# Substitutions in a nanobody directed at a bacterial DUF59 domain-containing protein

Target, a bacterial DUF59 domain-containing protein: MALTQEQETQIRERLMTVYDPELGIDIINLGLVYGIDRDDEGNVLITMTLTSPGCPIGPMLEEMIRDRLSELPFVKETYVQLVWQPRWDPRVHCSEEAKLALGIWE

Starting nanobody, numbered sequentially along the chain: QVQLVESGGGLVQAEGSLRLSCLVSGDISINVLLGWYRQAPGKQREFVARIFNPSRIKYADSVRGRFTISKDNSKKTLYLQMGSLQPEDTAVYYCRLLYNGGYWGQGTQVTVSS

All structures and outcomes here are computed predictions, and real binding may differ.

## N100G and G102Q

In the binder's CDR3, Asn100 hydrogen-bonds through its backbone to target Asp37, while Gly102 has no steady contact. The modelled interface improves, and this variant becomes the parent. Gly100 keeps the bond, which needs no side chain, and Gln102 grazes target Met1 and Asp39. Binder Arg96 gains a salt bridge to target Asp39, which may help, though neither substitution can be credited separately.

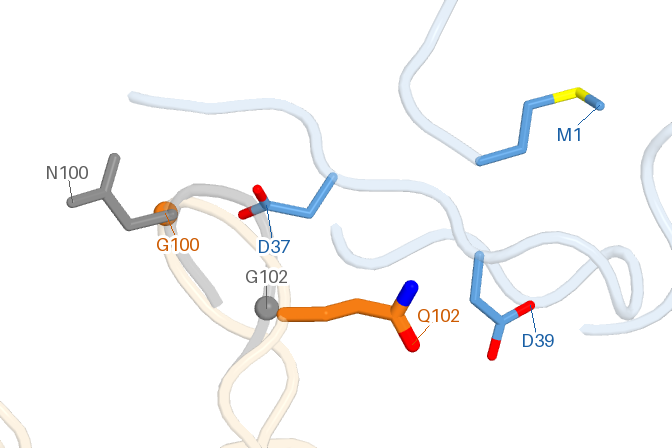
N100G and G102Q near target Met1, Asp37 and Asp39, with old side chains gray, new ones orange and target residues blue. Throughout, dashed lines are the polar contacts of just the one model drawn; the discussion ignores those that don't recur across predictions.

## N31K and F52V

Asn31 in CDR1 makes a backbone hydrogen bond to target Gln81, and Phe52 in CDR2 rests on target Leu45, Tyr79, Val80 and Gln81. Predicted affinity is far lower, so the parent stays. No reliable binding mode emerges, possibly because valine cannot cover the strand surface that the ring spans.

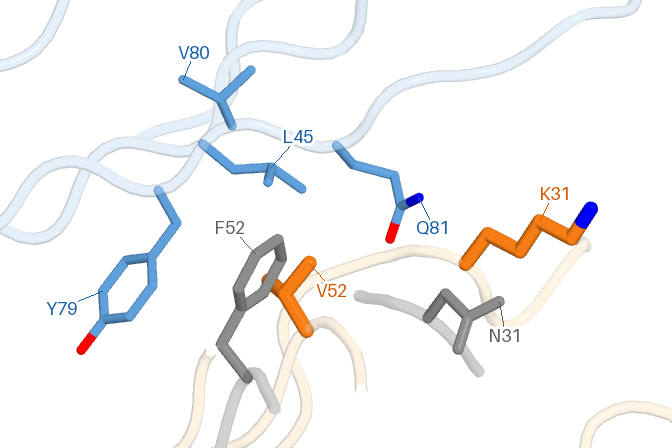
N31K and F52V with target Leu45, Tyr79, Val80 and Gln81.

## N31D and Y99R

Asn31 bonds to target Gln81, while Tyr99 in CDR3 lies against target Leu45 and Thr47. Predicted affinity is higher, and both substitutions are carried forward. Asp31 preserves the backbone bond. Arg99 retains the packing and adds hydrogen bonds to target Thr47 and Gln81, suggesting that a long chain with a polar tip suits this mixed surface, although Asp31 may also contribute.

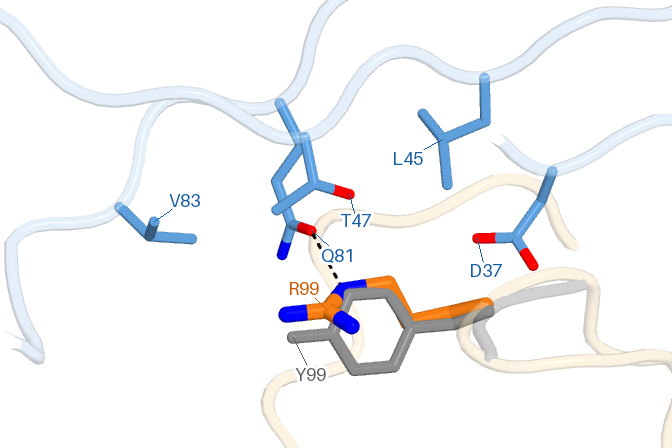
Y99R with target Asp37, Leu45, Thr47, Gln81 and Val83.

## V32G

Val32 in CDR1 only brushes target Leu45 and Gln81. With glycine the modelled interface improves, giving a new parent. Gly32 takes over the backbone bond to target Gln81 from binder Asp31, which now packs against that residue. Binder Phe52 gains contact with target Leu45, while binder Arg99 loses target Thr47. Removing the branched side chain probably lets the loop settle against the strand.

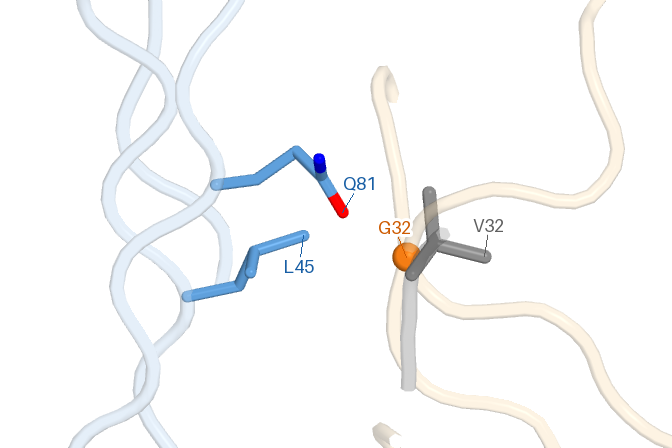
V32G beside target Leu45 and Gln81.

## I30F and I57P

Neither Ile30 in CDR1 nor Ile57 in CDR2 touches the target steadily. Predicted affinity is essentially unchanged, and the parent is retained. The new residues also stay clear. Binder Arg56 loses its bonds to target Glu77 and Thr78, while binder Arg50 trades packing on target Asn43 for a hydrogen bond to Tyr79, perhaps compensating.

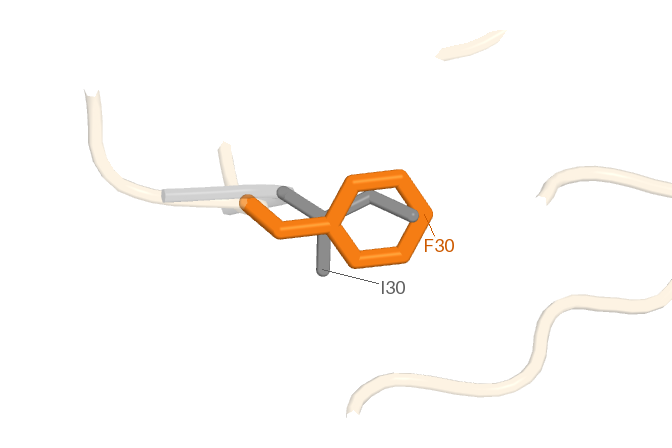
I30F, with no target residue close enough to draw.

## G32V and L98M

Gly32 bonds to target Gln81, and Leu98 in CDR3 packs against target Asp37 and Arg38. The modelled interface deteriorates, and the variant is dropped. Met98 extends to target Asp39 and Asn43, but Val32 returns the backbone bond to binder Asp31. Reversing the earlier glycine gain is a plausible cause, leaving methionine's own effect unknown.

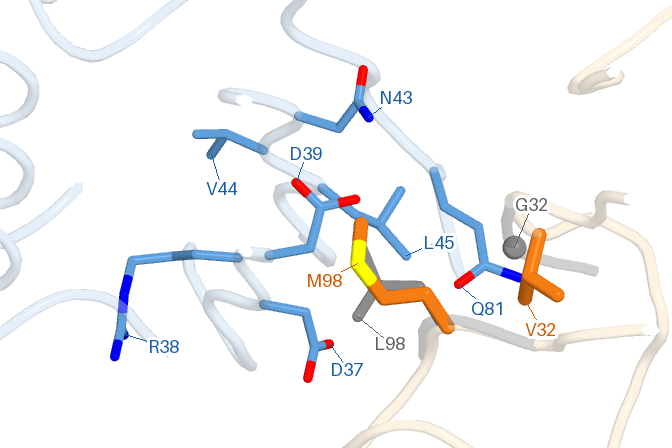
G32V and L98M among target Asp37, Arg38, Asp39, Asn43, Leu45 and Gln81.

## F52E and G101H

Phe52 covers the target patch around Leu45 and Tyr79, and Gly101 in CDR3 makes a backbone bond to target Asp37. Predicted affinity falls sharply, leaving the parent in place. The model finds no dependable placement. Glutamate may be ill suited to a partly hydrophobic patch on an acidic face, and histidine may crowd the loop.

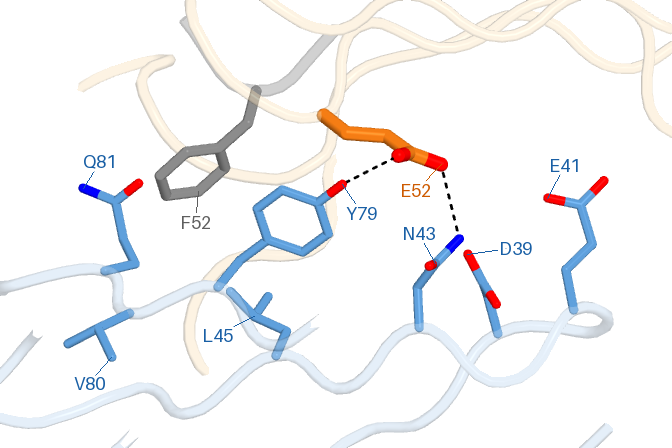
F52E with target residues including Leu45, Tyr79, Val80 and Gln81.

## R50Y and F52L

Arg50 in CDR2 forms a salt bridge with target Glu41 and packs on Asn43, near Phe52 on its patch. The modelled interface deteriorates severely, and neither substitution is kept. Tyr50 hydrogen-bonds to target Asn43 but cannot pair charges, while Leu52 keeps target Tyr79 and Gln81 but loses Leu45 and Val80. These losses apparently outweigh a new salt bridge from binder Arg56 to target Glu62.

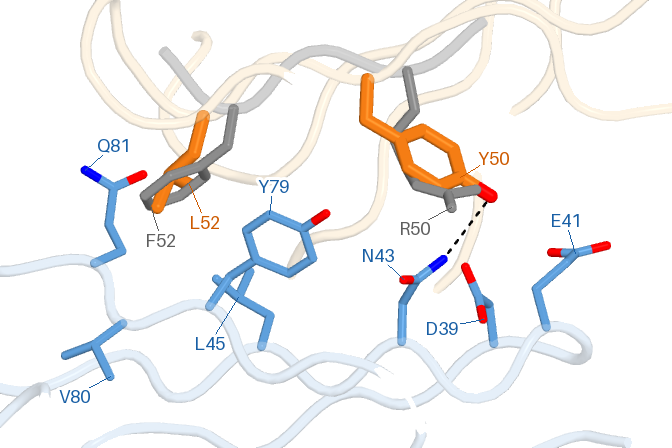
R50Y and F52L with target Glu41, Asn43, Leu45, Tyr79, Val80 and Gln81.

## R96S and G101A

In CDR3, Arg96 pairs with target Asp39, and Gly101 bonds to target Asp37. The variant has lower predicted affinity and is set aside. Ser96 makes no steady contact, Ala101 merely skims Asp37, and binder Gly32 loses its bond to target Gln81. A weaker hold on the aspartates is the likely cost, despite a new salt bridge between binder Arg45 and target Asp40.

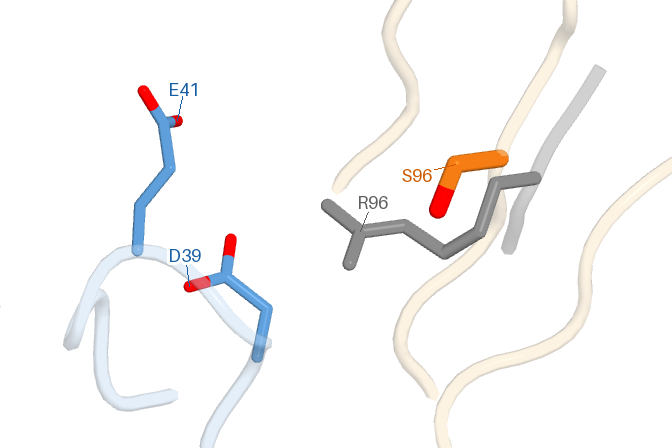
R96S near target Asp39 and Glu41.

## R50H and R99K

Arg50 engages target Glu41 and Asn43, while Arg99 leans on target Leu45. Here the modelled interface deteriorates, so the parent stands. His50 hydrogen-bonds to target Tyr79 but forfeits the salt bridge, probably because it is shorter and mostly uncharged. Lys99 makes only glancing contacts, and binder Gly32 again loses its bond, so the cause may be shared.

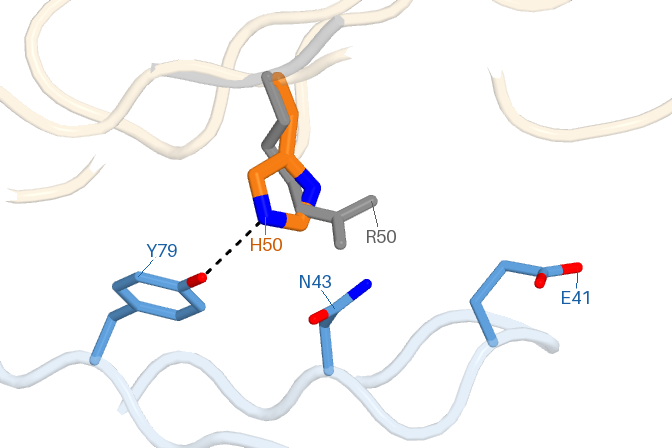
R50H with target Glu41, Asn43 and Tyr79.

## L98G and G101V

Leu98 packs on target Asp37 and Arg38, with Gly101 bonding to Asp37. Predicted affinity is much lower, and the variant is discarded. No convincing complex is modelled. Glycine removes the packing side chain, while branched valine may obstruct the close approach of the backbone.

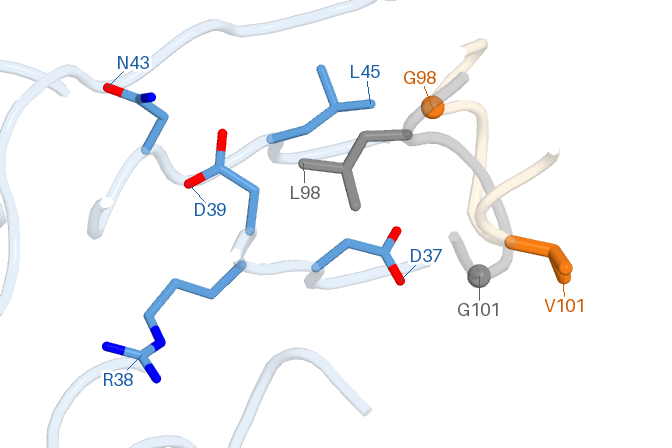
L98G and G101V with target Asp37, Arg38, Asp39, Asn43 and Leu45.

## P54S

Pro54 in CDR2 has no lasting target contact. The modelled interface is about as good as before, and the parent is kept. Ser54 likewise stays off the target, which probably explains the tolerance, although binder Arg50 gains a hydrogen bond to target Tyr79.

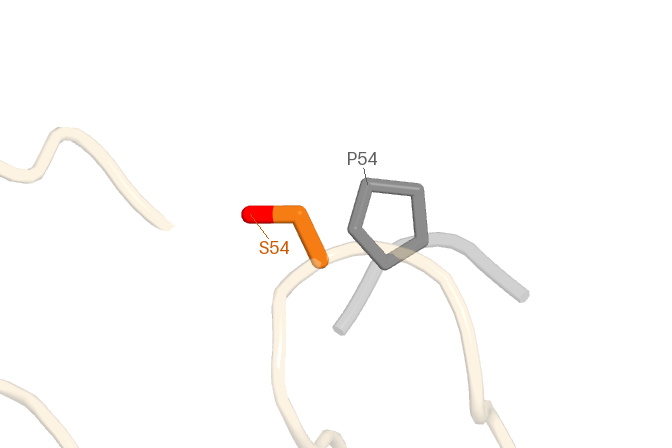
P54S, with no target residue near enough to show.

## L98Y and G100N

Leu98 sits against target Asp37 and Arg38, and the Gly100 backbone bonds to Asp37. A steep deterioration of the modelled interface leaves the parent unchanged. The binder's placement becomes uncertain. Since Asn100 was accommodated in the starting design, suspicion falls on the bulkier Tyr98.

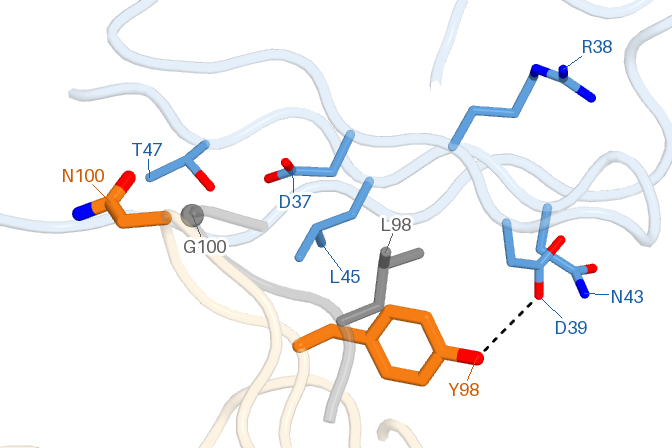
L98Y and G100N with target Asp37, Arg38, Asp39, Asn43, Leu45 and Thr47.

## G32Y and L33M

In CDR1, Gly32 bonds to target Gln81 and Leu33 packs on target Asn43 and Tyr79. Predicted affinity drops greatly, and the pair is not adopted. The model cannot place the binder with confidence. Tyrosine probably overfills a site where even valine is disfavored, though Met33 may contribute.

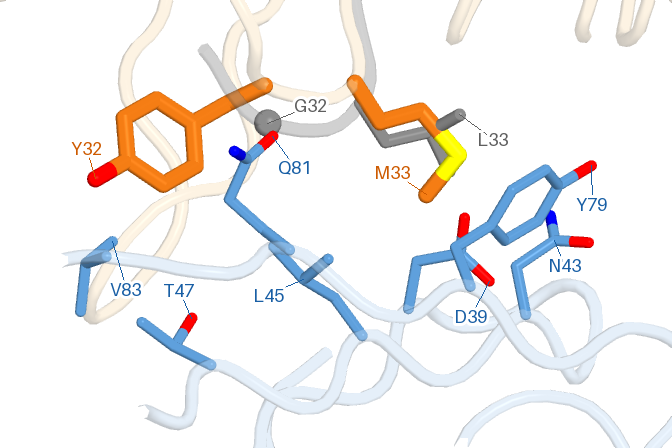
G32Y and L33M with target residues including Asn43, Leu45, Tyr79 and Gln81.

## D31K and G101S

Asp31 packs against target Gln81, and Gly101 bonds to target Asp37. Predicted affinity is lower than that of the parent, which is retained. Lys31 preserves the packing, but Ser101 loses the backbone bond, as alanine did. This points to a need for glycine, without excluding a cost from the charge reversal.

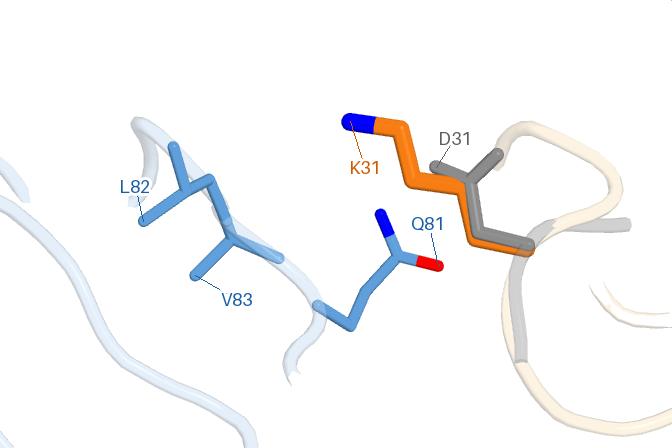
D31K beside target Gln81, Leu82 and Val83.

## D31N and L98Y

Asp31 contacts target Gln81, while Leu98 contacts target Asp37 and Arg38. The modelled interface deteriorates drastically, and the variant goes no further. No trustworthy arrangement is found. Asn31 was accommodated in earlier parents, so Tyr98 again seems the likelier cause, although it is never tested alone.

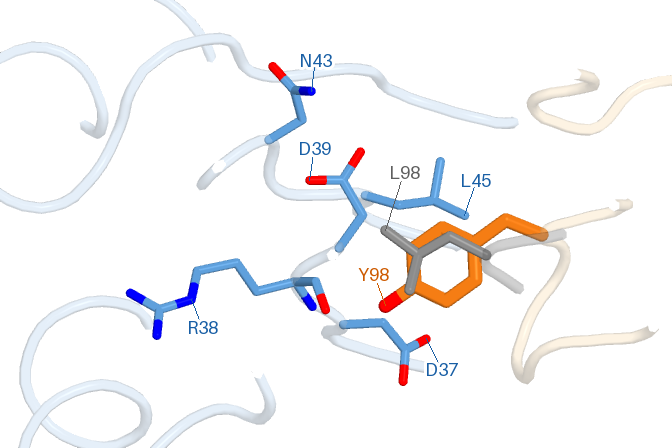
L98Y with target Asp37, Arg38, Asp39, Asn43 and Leu45.

## S55D

Ser55 in CDR2 makes no steady contact with the target. Predicted affinity holds roughly level, so the parent remains. Asp55 also makes none, and its charge is presumably too remote to matter.

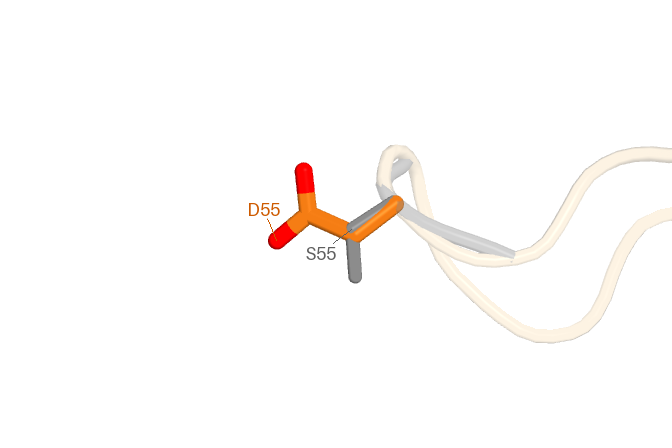
S55D, with no target residue within drawing range.

## The final design and the target's preferences

The best design carries N31D, V32G, Y99R, N100G and G102Q. Its interface is confidently modelled, and its predicted affinity is far higher than at the start.

Final nanobody: QVQLVESGGGLVQAEGSLRLSCLVSGDISIDGLLGWYRQAPGKQREFVARIFNPSRIKYADSVRGRFTISKDNSKKTLYLQMGSLQPEDTAVYYCRLLRGGQYWGQGTQVTVSS

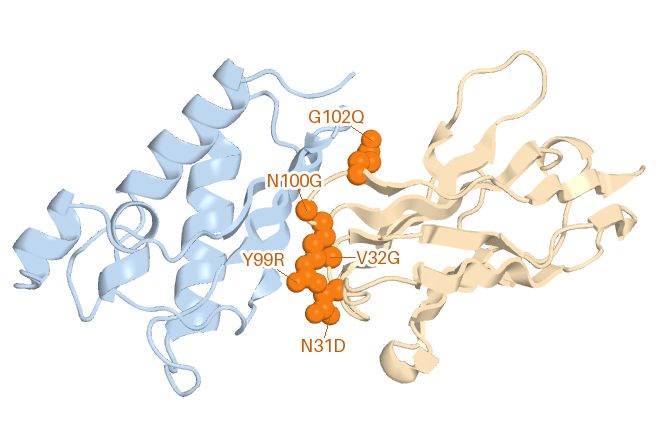
The final complex, with the target pale blue, the binder pale orange and side chains that differ from the start as orange spheres.

The predictions favor a binder that meets the target's acidic residues with long, positive side chains: Arg50 for target Glu41 and Arg96 for target Asp39. They also favor the aromatic Phe52 across target Leu45, Tyr79, Val80 and Gln81, a medium-sized aliphatic Leu98 against target Asp37 and Arg38, and Arg99 along target Leu45. Binder Leu33 on target Asn43 and Tyr79, and framework Tyr37 on target Glu41, complete the core of the interface.

Where the binder's backbone makes the hydrogen bonds, the predictions favor glycine: position 32 at target Gln81, and positions 100 and 101 at target Asp37. They argue against side chains at 32 or 101, tyrosine or glycine at 98, smaller or charged residues at 52, and loss of the arginine salt bridges. Binder positions 30, 54, 55 and 57 tolerate the substitutions tried. Most of these preferences are inferred from paired substitutions, and only the gain from Gly32 is isolated.